Reshaping a minibinder against DprA

A tyrosine stands near the start of a helix in DprA, a DNA-processing protein from Campylobacterales. Beyond it run a methionine and several leucines, and nearby lies a strand whose backbone can pair with another. This surface is the target of a 92-residue minibinder. All structures and effects described here are computed, not measured.

Target sequence: MIDKIDFHIKELDSMKKYPKELFYIGNKNILQKRKVSIVGSRKPNLYSQKMTHLLSQGLAQRDIVVVSGAAIGVDSIAHKAAKAQNTIAVVANGLDIKYPAINKRLIEEIETKGLMLSSYKEGEKARNYSFVQF

Starting binder: MSSSSSSKSTNILRFGTKSKDSKKENYLYILLGKEVSDAPEARKKLTKKEGGNPVVVIQASSNFSKKDLEELKEFFRSVLPKPGPVEIEDED

Predicted complex (target, then binder):
Amino acid sequence: MIDKIDFHIKELDSMKKYPKELFYIGNKNILQKRKVSIVGSRKPNLYSQKMTHLLSQGLAQRDIVVVSGAAIGVDSIAHKAAKAQNTIAVVANGLDIKYPAINKRLIEEIETKGLMLSSYKEGEKARNYSFVQF
Amino acid sequence: MSSSSSSKSTNILRFGTKSKDSKKENYLYILLGKEVSDAPEARKKLTKKEGGNPVVVIQASSNFSKKDLEELKEFFRSVLPKPGPVEIEDED
Repeated sequence: MIDKIDFHIKELDSMKKYPKELFYIGNKNILQKRKVSIVGSRKPNLYSQKMTHLLSQGLAQRDIVVVSGAAIGVDSIAHKAAKAQNTIAVVANGLDIKYPAINKRLIEEIETKGLMLSSYKEGEKARNYSFVQF
Repeated sequence: MSSSSSSKSTNILRFGTKSKDSKKENYLYILLGKEVSDAPEARKKLTKKEGGNPVVVIQASSNFSKKDLEELKEFFRSVLPKPGPVEIEDED
């Protein structure tokens, strides 16, 4: 069920324009935790893959929420290594859209145990995929 | 409230190497305590035009204390390889 965030998120104040609406699915309470965003290539080399996994896993073990964009590559590795309950995905499409298709199961796990965020309305999709901002 | 200029990006950690037998420079950049608005521009700068080498960018949220940031830096250093075995020091 897509719902709306009804409180101010301080980390978004650095945006050029704070979004009028911010939608979510999942556990919005993890927004209160310390967060580290991890973003990177859609085709990481082995070094980047290994380091992303180790960093994300260690952050989650330290009760730090891992934020990424649910893209293939670094994003997917970061989400999976943190585990769904410890991660936030910020996407550039309405939350009714589970994109990319290869990540549908990952997205569904984050919806259930973690947090999905988007400033896009149902059915909307940005032309360019957004960089995660936190 | 506006001490954003006080941190001239001193919380950037860079790891990686320029391999002589590798055609690619692979840098891992960790941005700690910077304003969120800097992330897109920082990514653009860090990828450089020199072939668009893959970059992993890591940012910490504003609710880390100074002590928490130092502990986080120590964690990053404990995970990332030291310069001895496979890394060539860049500028740090």

At the outset, the binder's third strand pairs with target Ser37 and Val39. Binder Phe75, Phe76, Val79 and Leu80 gather around target Leu55, while binder Asp68 forms a salt bridge with target Arg34. Each step is made on the best design so far and compared with it.

The first step, F76D+L80F, is predicted to impair binding. Binder Phe76 lay against target Leu55 and Leu59, and binder Leu80 against Met51 and Leu55. The variant cannot be placed reliably on the target. Burying a charged aspartate among leucines is a plausible cause, but the bulkier Phe80 may also contribute. Neither substitution is kept.

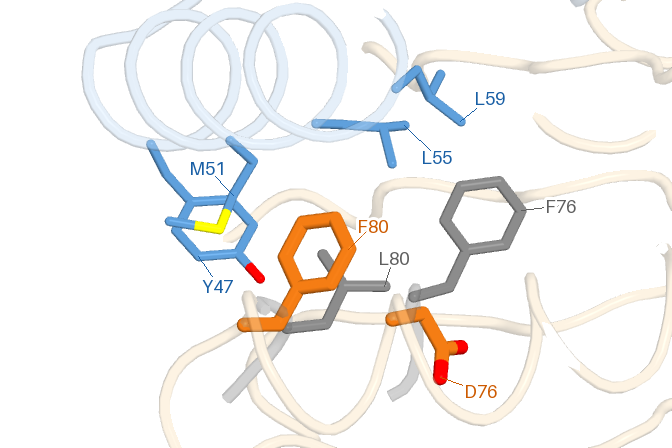
F76D+L80F beside target Met51, Leu55 and Leu59, with old side chains in gray, new ones in orange and target residues in blue. The close-ups each come from a single predicted structure, whose polar contacts are dashed; the text counts only contacts that most of the models share.

With L28E, predicted binding is about the same. This position on the binder's second strand trades nonpolar contact with target Leu55 for packing and a hydrogen bond at target Ser48. The gain may simply offset the loss, and Leu28 stays.

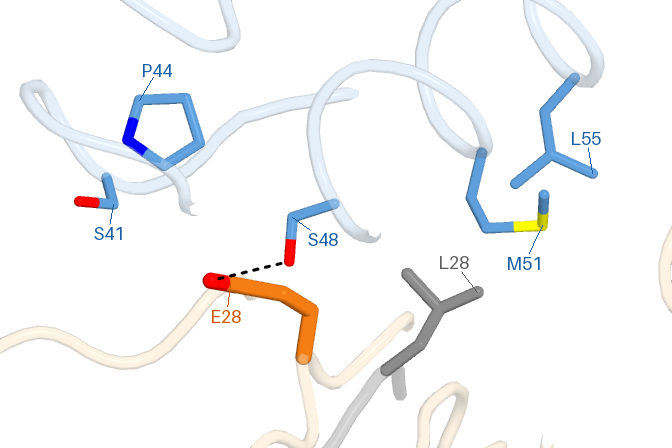
L28E with target Ser48, Met51 and Leu55.

P54N+V56I is predicted to bind better and is carried forward. Binder Val56 touched target Val74, whereas the longer Ile56 rests against Ser48 and Thr52 on the target helix. Position 54 makes only glancing contact before and after, but neighboring binder Asn53 now packs against target Pro44 and hydrogen-bonds through its backbone to Asn45 and Ser48. Removing proline may free the loop to settle there, although this step cannot separate the substitutions.

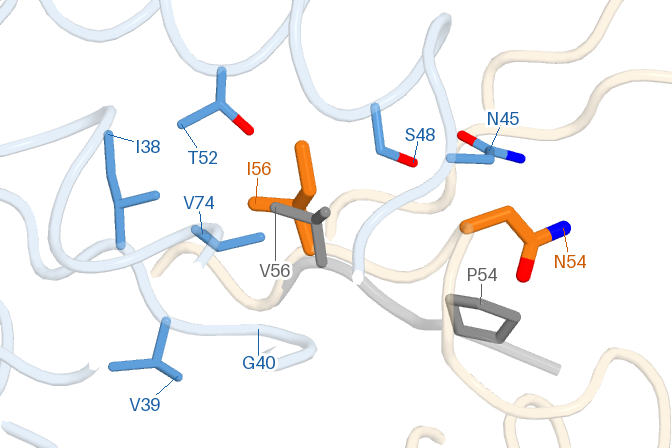
P54N+V56I with target Asn45, Ser48, Thr52 and Val74.

V36L is predicted to improve binding and is also kept. In this binder loop, valine touched target Ser14, while leucine reaches Phe131, an aromatic partner well suited to a nonpolar side chain. The pose shifts too: binder Ile58 moves from target Ile38 to Leu55, and binder Leu46 meets target Gly40. The benefit may therefore extend beyond the new leucine.

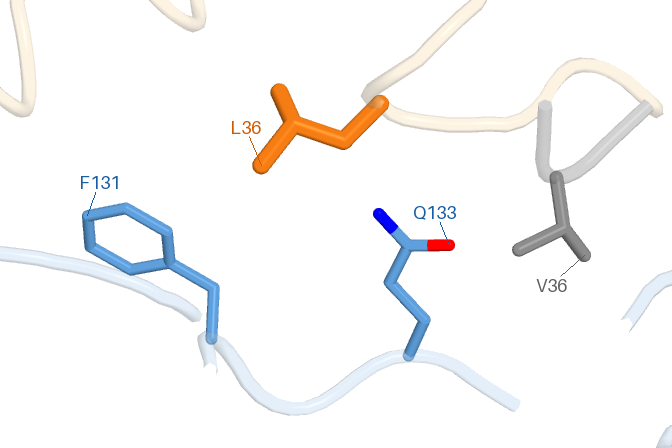
V36L near target Phe131 and Gln133, with the old binder laid onto the new pose.

L46N is expected to be a weaker binder. Leu46, in the binder's first helix, covered target Gly40 and Phe131, but asparagine only brushes Gly40 and Ser41. A polar amide is probably a poor replacement for that nonpolar cover, so the leucine remains.

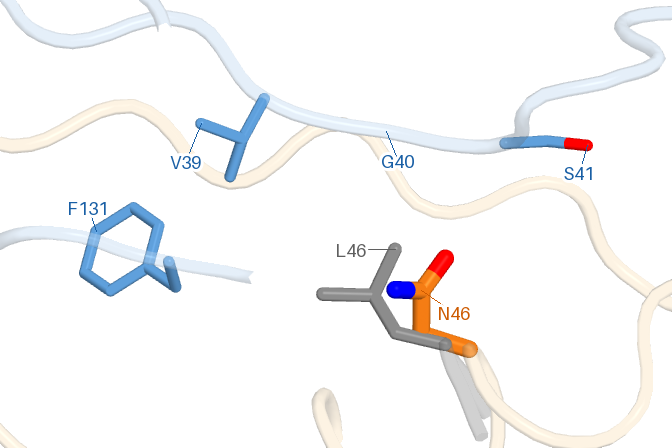
L46N with target Gly40, Ser41 and Phe131.

E35A is predicted to bind worse and is dropped. Glu35, in a binder loop, both packs against and hydrogen-bonds to target Ser14. Alanine has neither the reach nor the acceptor oxygens, which likely explains the loss. Farther away, binder Asn26 loses its hydrogen bond to target Asn45, and binder Leu28 slides from target Leu55 toward Tyr47.

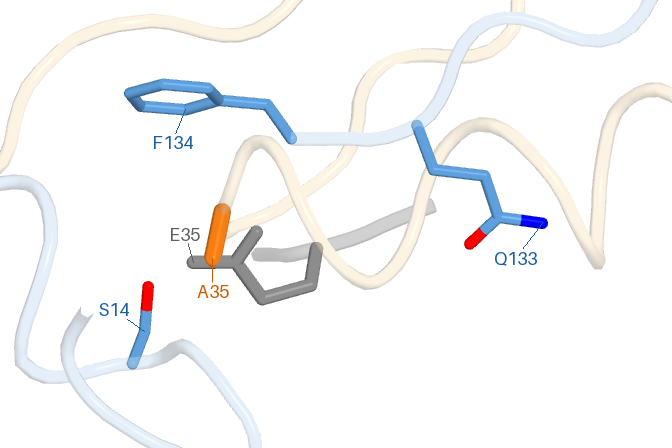
E35A with target Ser14, Gln133 and Phe134.

The pair E35L+F64Y is also predicted to impair binding. Leucine, like alanine, only grazes target Ser14, suggesting that bulk cannot replace glutamate's hydrogen bond. Binder Tyr64 gains a hydrogen bond to the backbone of target Lys35 and still touches Arg34, but gives up phenylalanine's packing on Val36 and Ile64. Either change could be costly, and both are discarded.

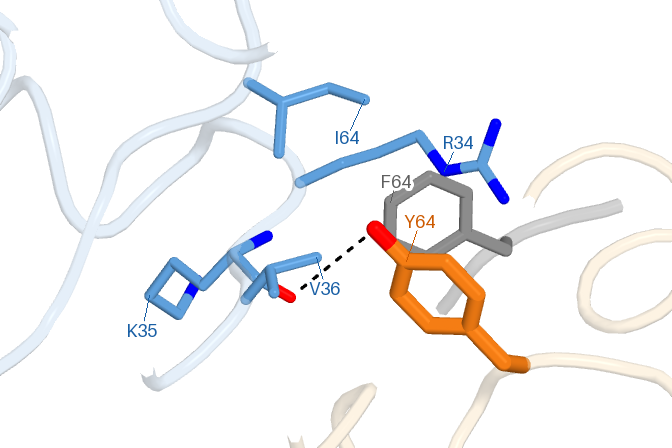
The F64Y half of the pair, with target Arg34, Lys35, Val36 and Ile64.

N26K gives what is expected to be a weaker binder. Asn26, on the binder's second strand, hydrogen-bonded to target Asn45 and leaned on Tyr47. Lysine finds no lasting partner, perhaps because its charged tip prefers water to this surface. The substitution is set aside.

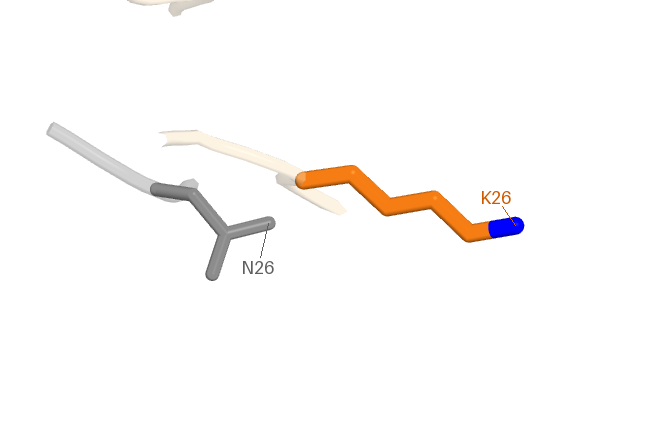
N26K, with the old binder laid onto the new pose and no target residue close enough to draw.

S22L is predicted to bind worse, so serine stays. Neither residue at this binder loop position holds a consistent contact with the target. Elsewhere, binder Thr17 leaves target Tyr47 and binder Leu46 leaves target Gly40, but the local contacts do not explain why.

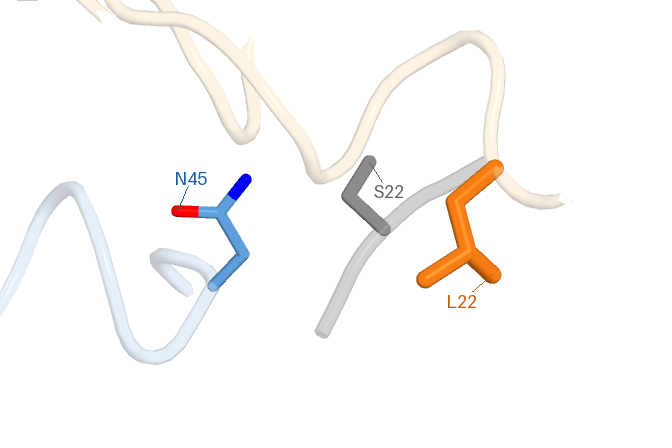
S22L near target Asn45.

For T47I+N53E, the prediction is worse binding, and neither is retained. Thr47, in the binder's first helix, touched target Phe131, a contact isoleucine does not maintain. Binder Glu53 preserves the backbone hydrogen bonds to target Asn45 and Ser48 but packs against Asn45 instead of Pro44. Either packing change could be responsible.

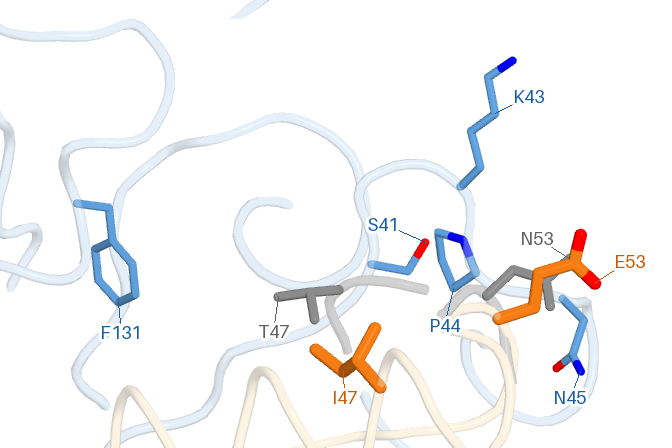
T47I+N53E with target Pro44, Asn45 and Phe131.

A60Y is predicted to impair binding and is left out. On the binder's third strand, tyrosine skims target Lys35 and Val36 just as alanine did, so the large ring adds no real packing. Binder Asn26 loses its hold on target Asn45 and Tyr47. Similar distant shifts accompany E35A, so they need not reflect tyrosine's particular chemistry.

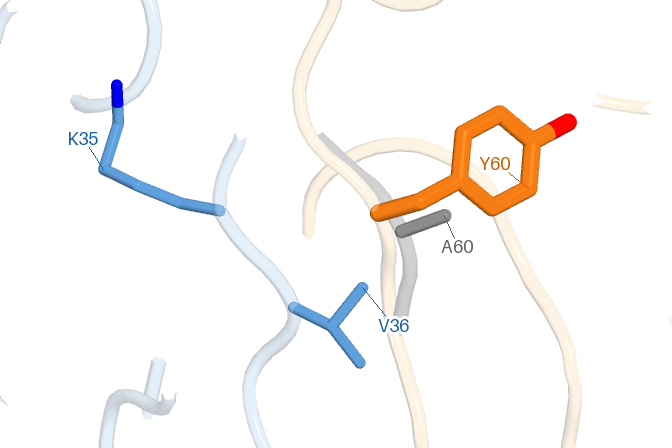
A60Y beside target Lys35 and Val36.

N54V is expected to be a weaker binder, and Asn54 remains. Both residues touch the target only lightly, yet with valine, binder Asn53 loses its packing on target Pro44 and its backbone bond to Asn45. Those contacts were also absent with proline here. Asparagine may permit a loop shape that more constrained residues resist.

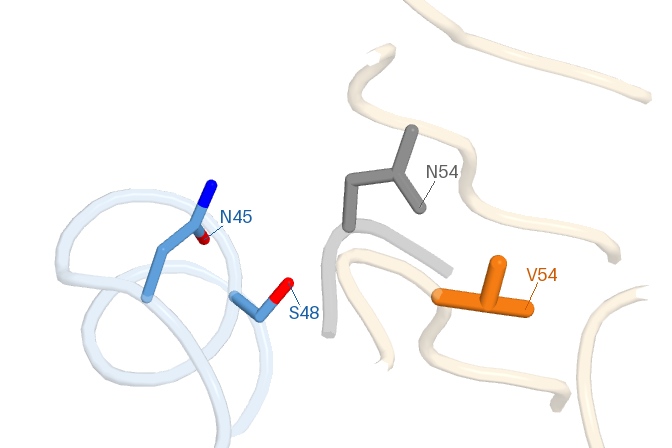
N54V near target Asn45 and Ser48.

N26L is predicted to improve binding and becomes the best design so far. Leucine gives up the hydrogen bond to target Asn45 but nestles against Tyr47, Ser48 and Met51. Backbone hydrogen bonds also appear, from binder Glu25 to target Asn45 and from binder Gly52 and Asn54 to target Ser41. Lysine lost the same bond and made no steady contact in return, so nonpolar packing on the helix seems to be the difference.

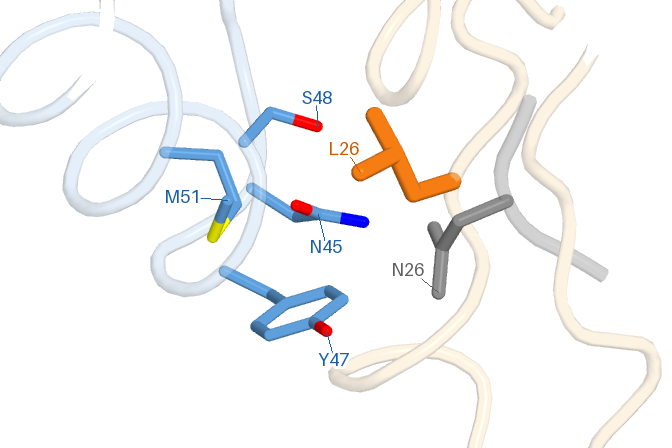
N26L with target Asn45, Tyr47, Ser48 and Met51.

L26Y+F75R is predicted to bind far worse and is rejected. Binder Tyr26 still touches target Tyr47 and Met51, though no longer Ser48. Binder Phe75 spread across target Leu55, Gly58, Leu59 and Arg62, whereas arginine meets only Arg62, bringing positive charges together. Backbone bonds to target Ser41 vanish as well. Repulsion and lost packing make Arg75 the likelier cause, but it is not tested alone.

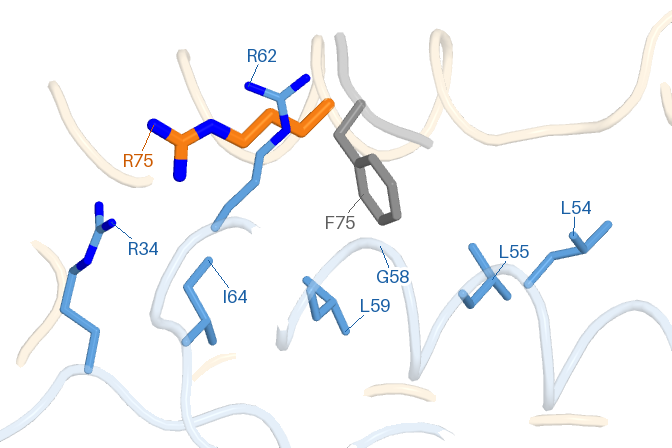
The F75R half of the pair, with target Leu55, Gly58, Leu59 and Arg62.

V79A is expected to be a stronger binder and is kept. By now Val79, in the binder's second helix, only brushes target Met51, Leu54 and Leu55, and alanine still brushes the leucines. The gains are next door: binder Phe76 packs against target Leu59 and binder Leu80 against Leu55, although binder Leu28 lets go of Leu55. A smaller side chain may let the helices fit together more closely.

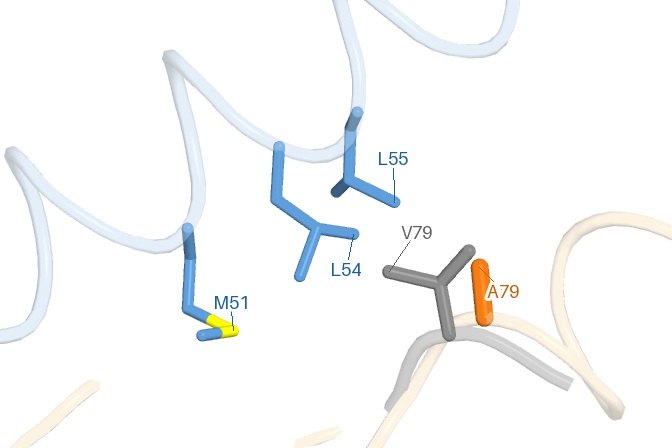
V79A with target Met51, Leu54 and Leu55.

With P40L, the design is predicted to bind far worse, so proline stays. Pro40, in the binder's first helix, had no stable target contact, while leucine packs against target Val132 and Gln133. However, binder Leu46 comes off target Val39 and Gly40, and binder Ser22 loses its backbone bond to target Asn45. The new contact may pull the binder out of a better pose, or proline may help shape the helix.

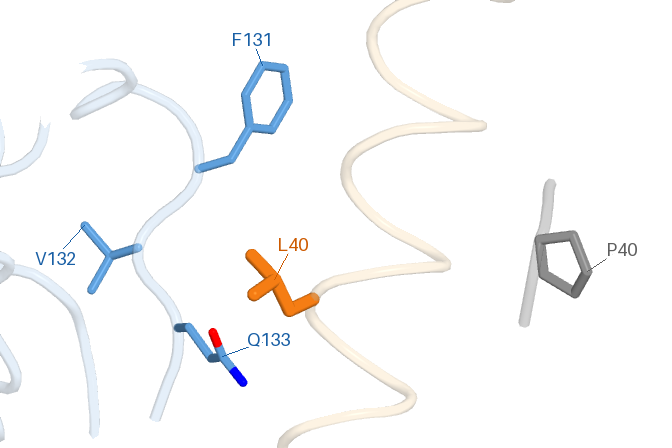
P40L near target Phe131, Val132 and Gln133, with the old binder laid onto the new pose.

The best design overall carries N26L+V36L+P54N+V56I+V79A. It is predicted to bind far better than the starting design, with a confidently modelled interface.

Final binder: MSSSSSSKSTNILRFGTKSKDSKKELYLYILLGKELSDAPEARKKLTKKEGGNNVIVIQASSNFSKKDLEELKEFFRSALPKPGPVEIEDED

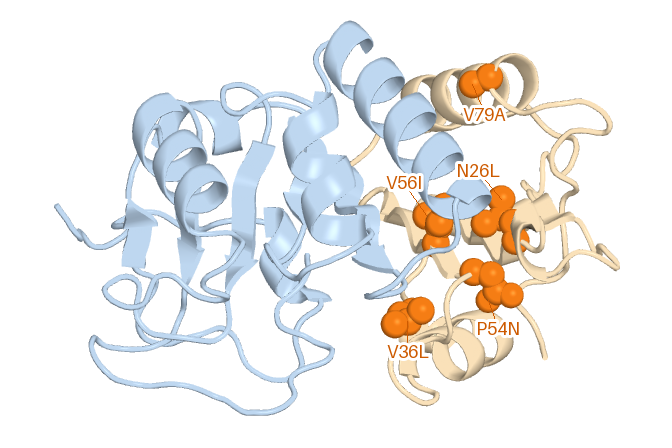
The final complex, with the target in pale blue, the binder in pale orange and side chains that differ from the start as orange spheres.

For this target, the predictions favor backbone pairing flanked by nonpolar packing. Binder Val55, Val57 and Gln59 pair with target Ser41, Val39 and Ser37, while binder loops offer backbone hydrogen bonds to target Asn45, apparently helped by asparagine at binder position 54. The target helix from Tyr47 to Leu59 is best covered by binder Leu26, Ile56, Ile58, Phe75, Phe76 and Leu80, with a small residue at 79. Binder Leu46 covers target Val39 and Gly40, and binder Phe64 lies against target Val36. Leucine is preferred to valine at binder position 36, though its contact with target Phe131 does not persist.

Acidic side chains suit places where they have a partner: binder Glu35 at target Ser14, and binder Asp68 and Glu71 at target Arg34. The predictions argue against lysine at binder position 26, a polar residue at 46 and added bulk at 40 or 60. Less certainly, since these changes come in pairs, they also discourage charge against the target's leucines or a positive side chain beside its Arg62.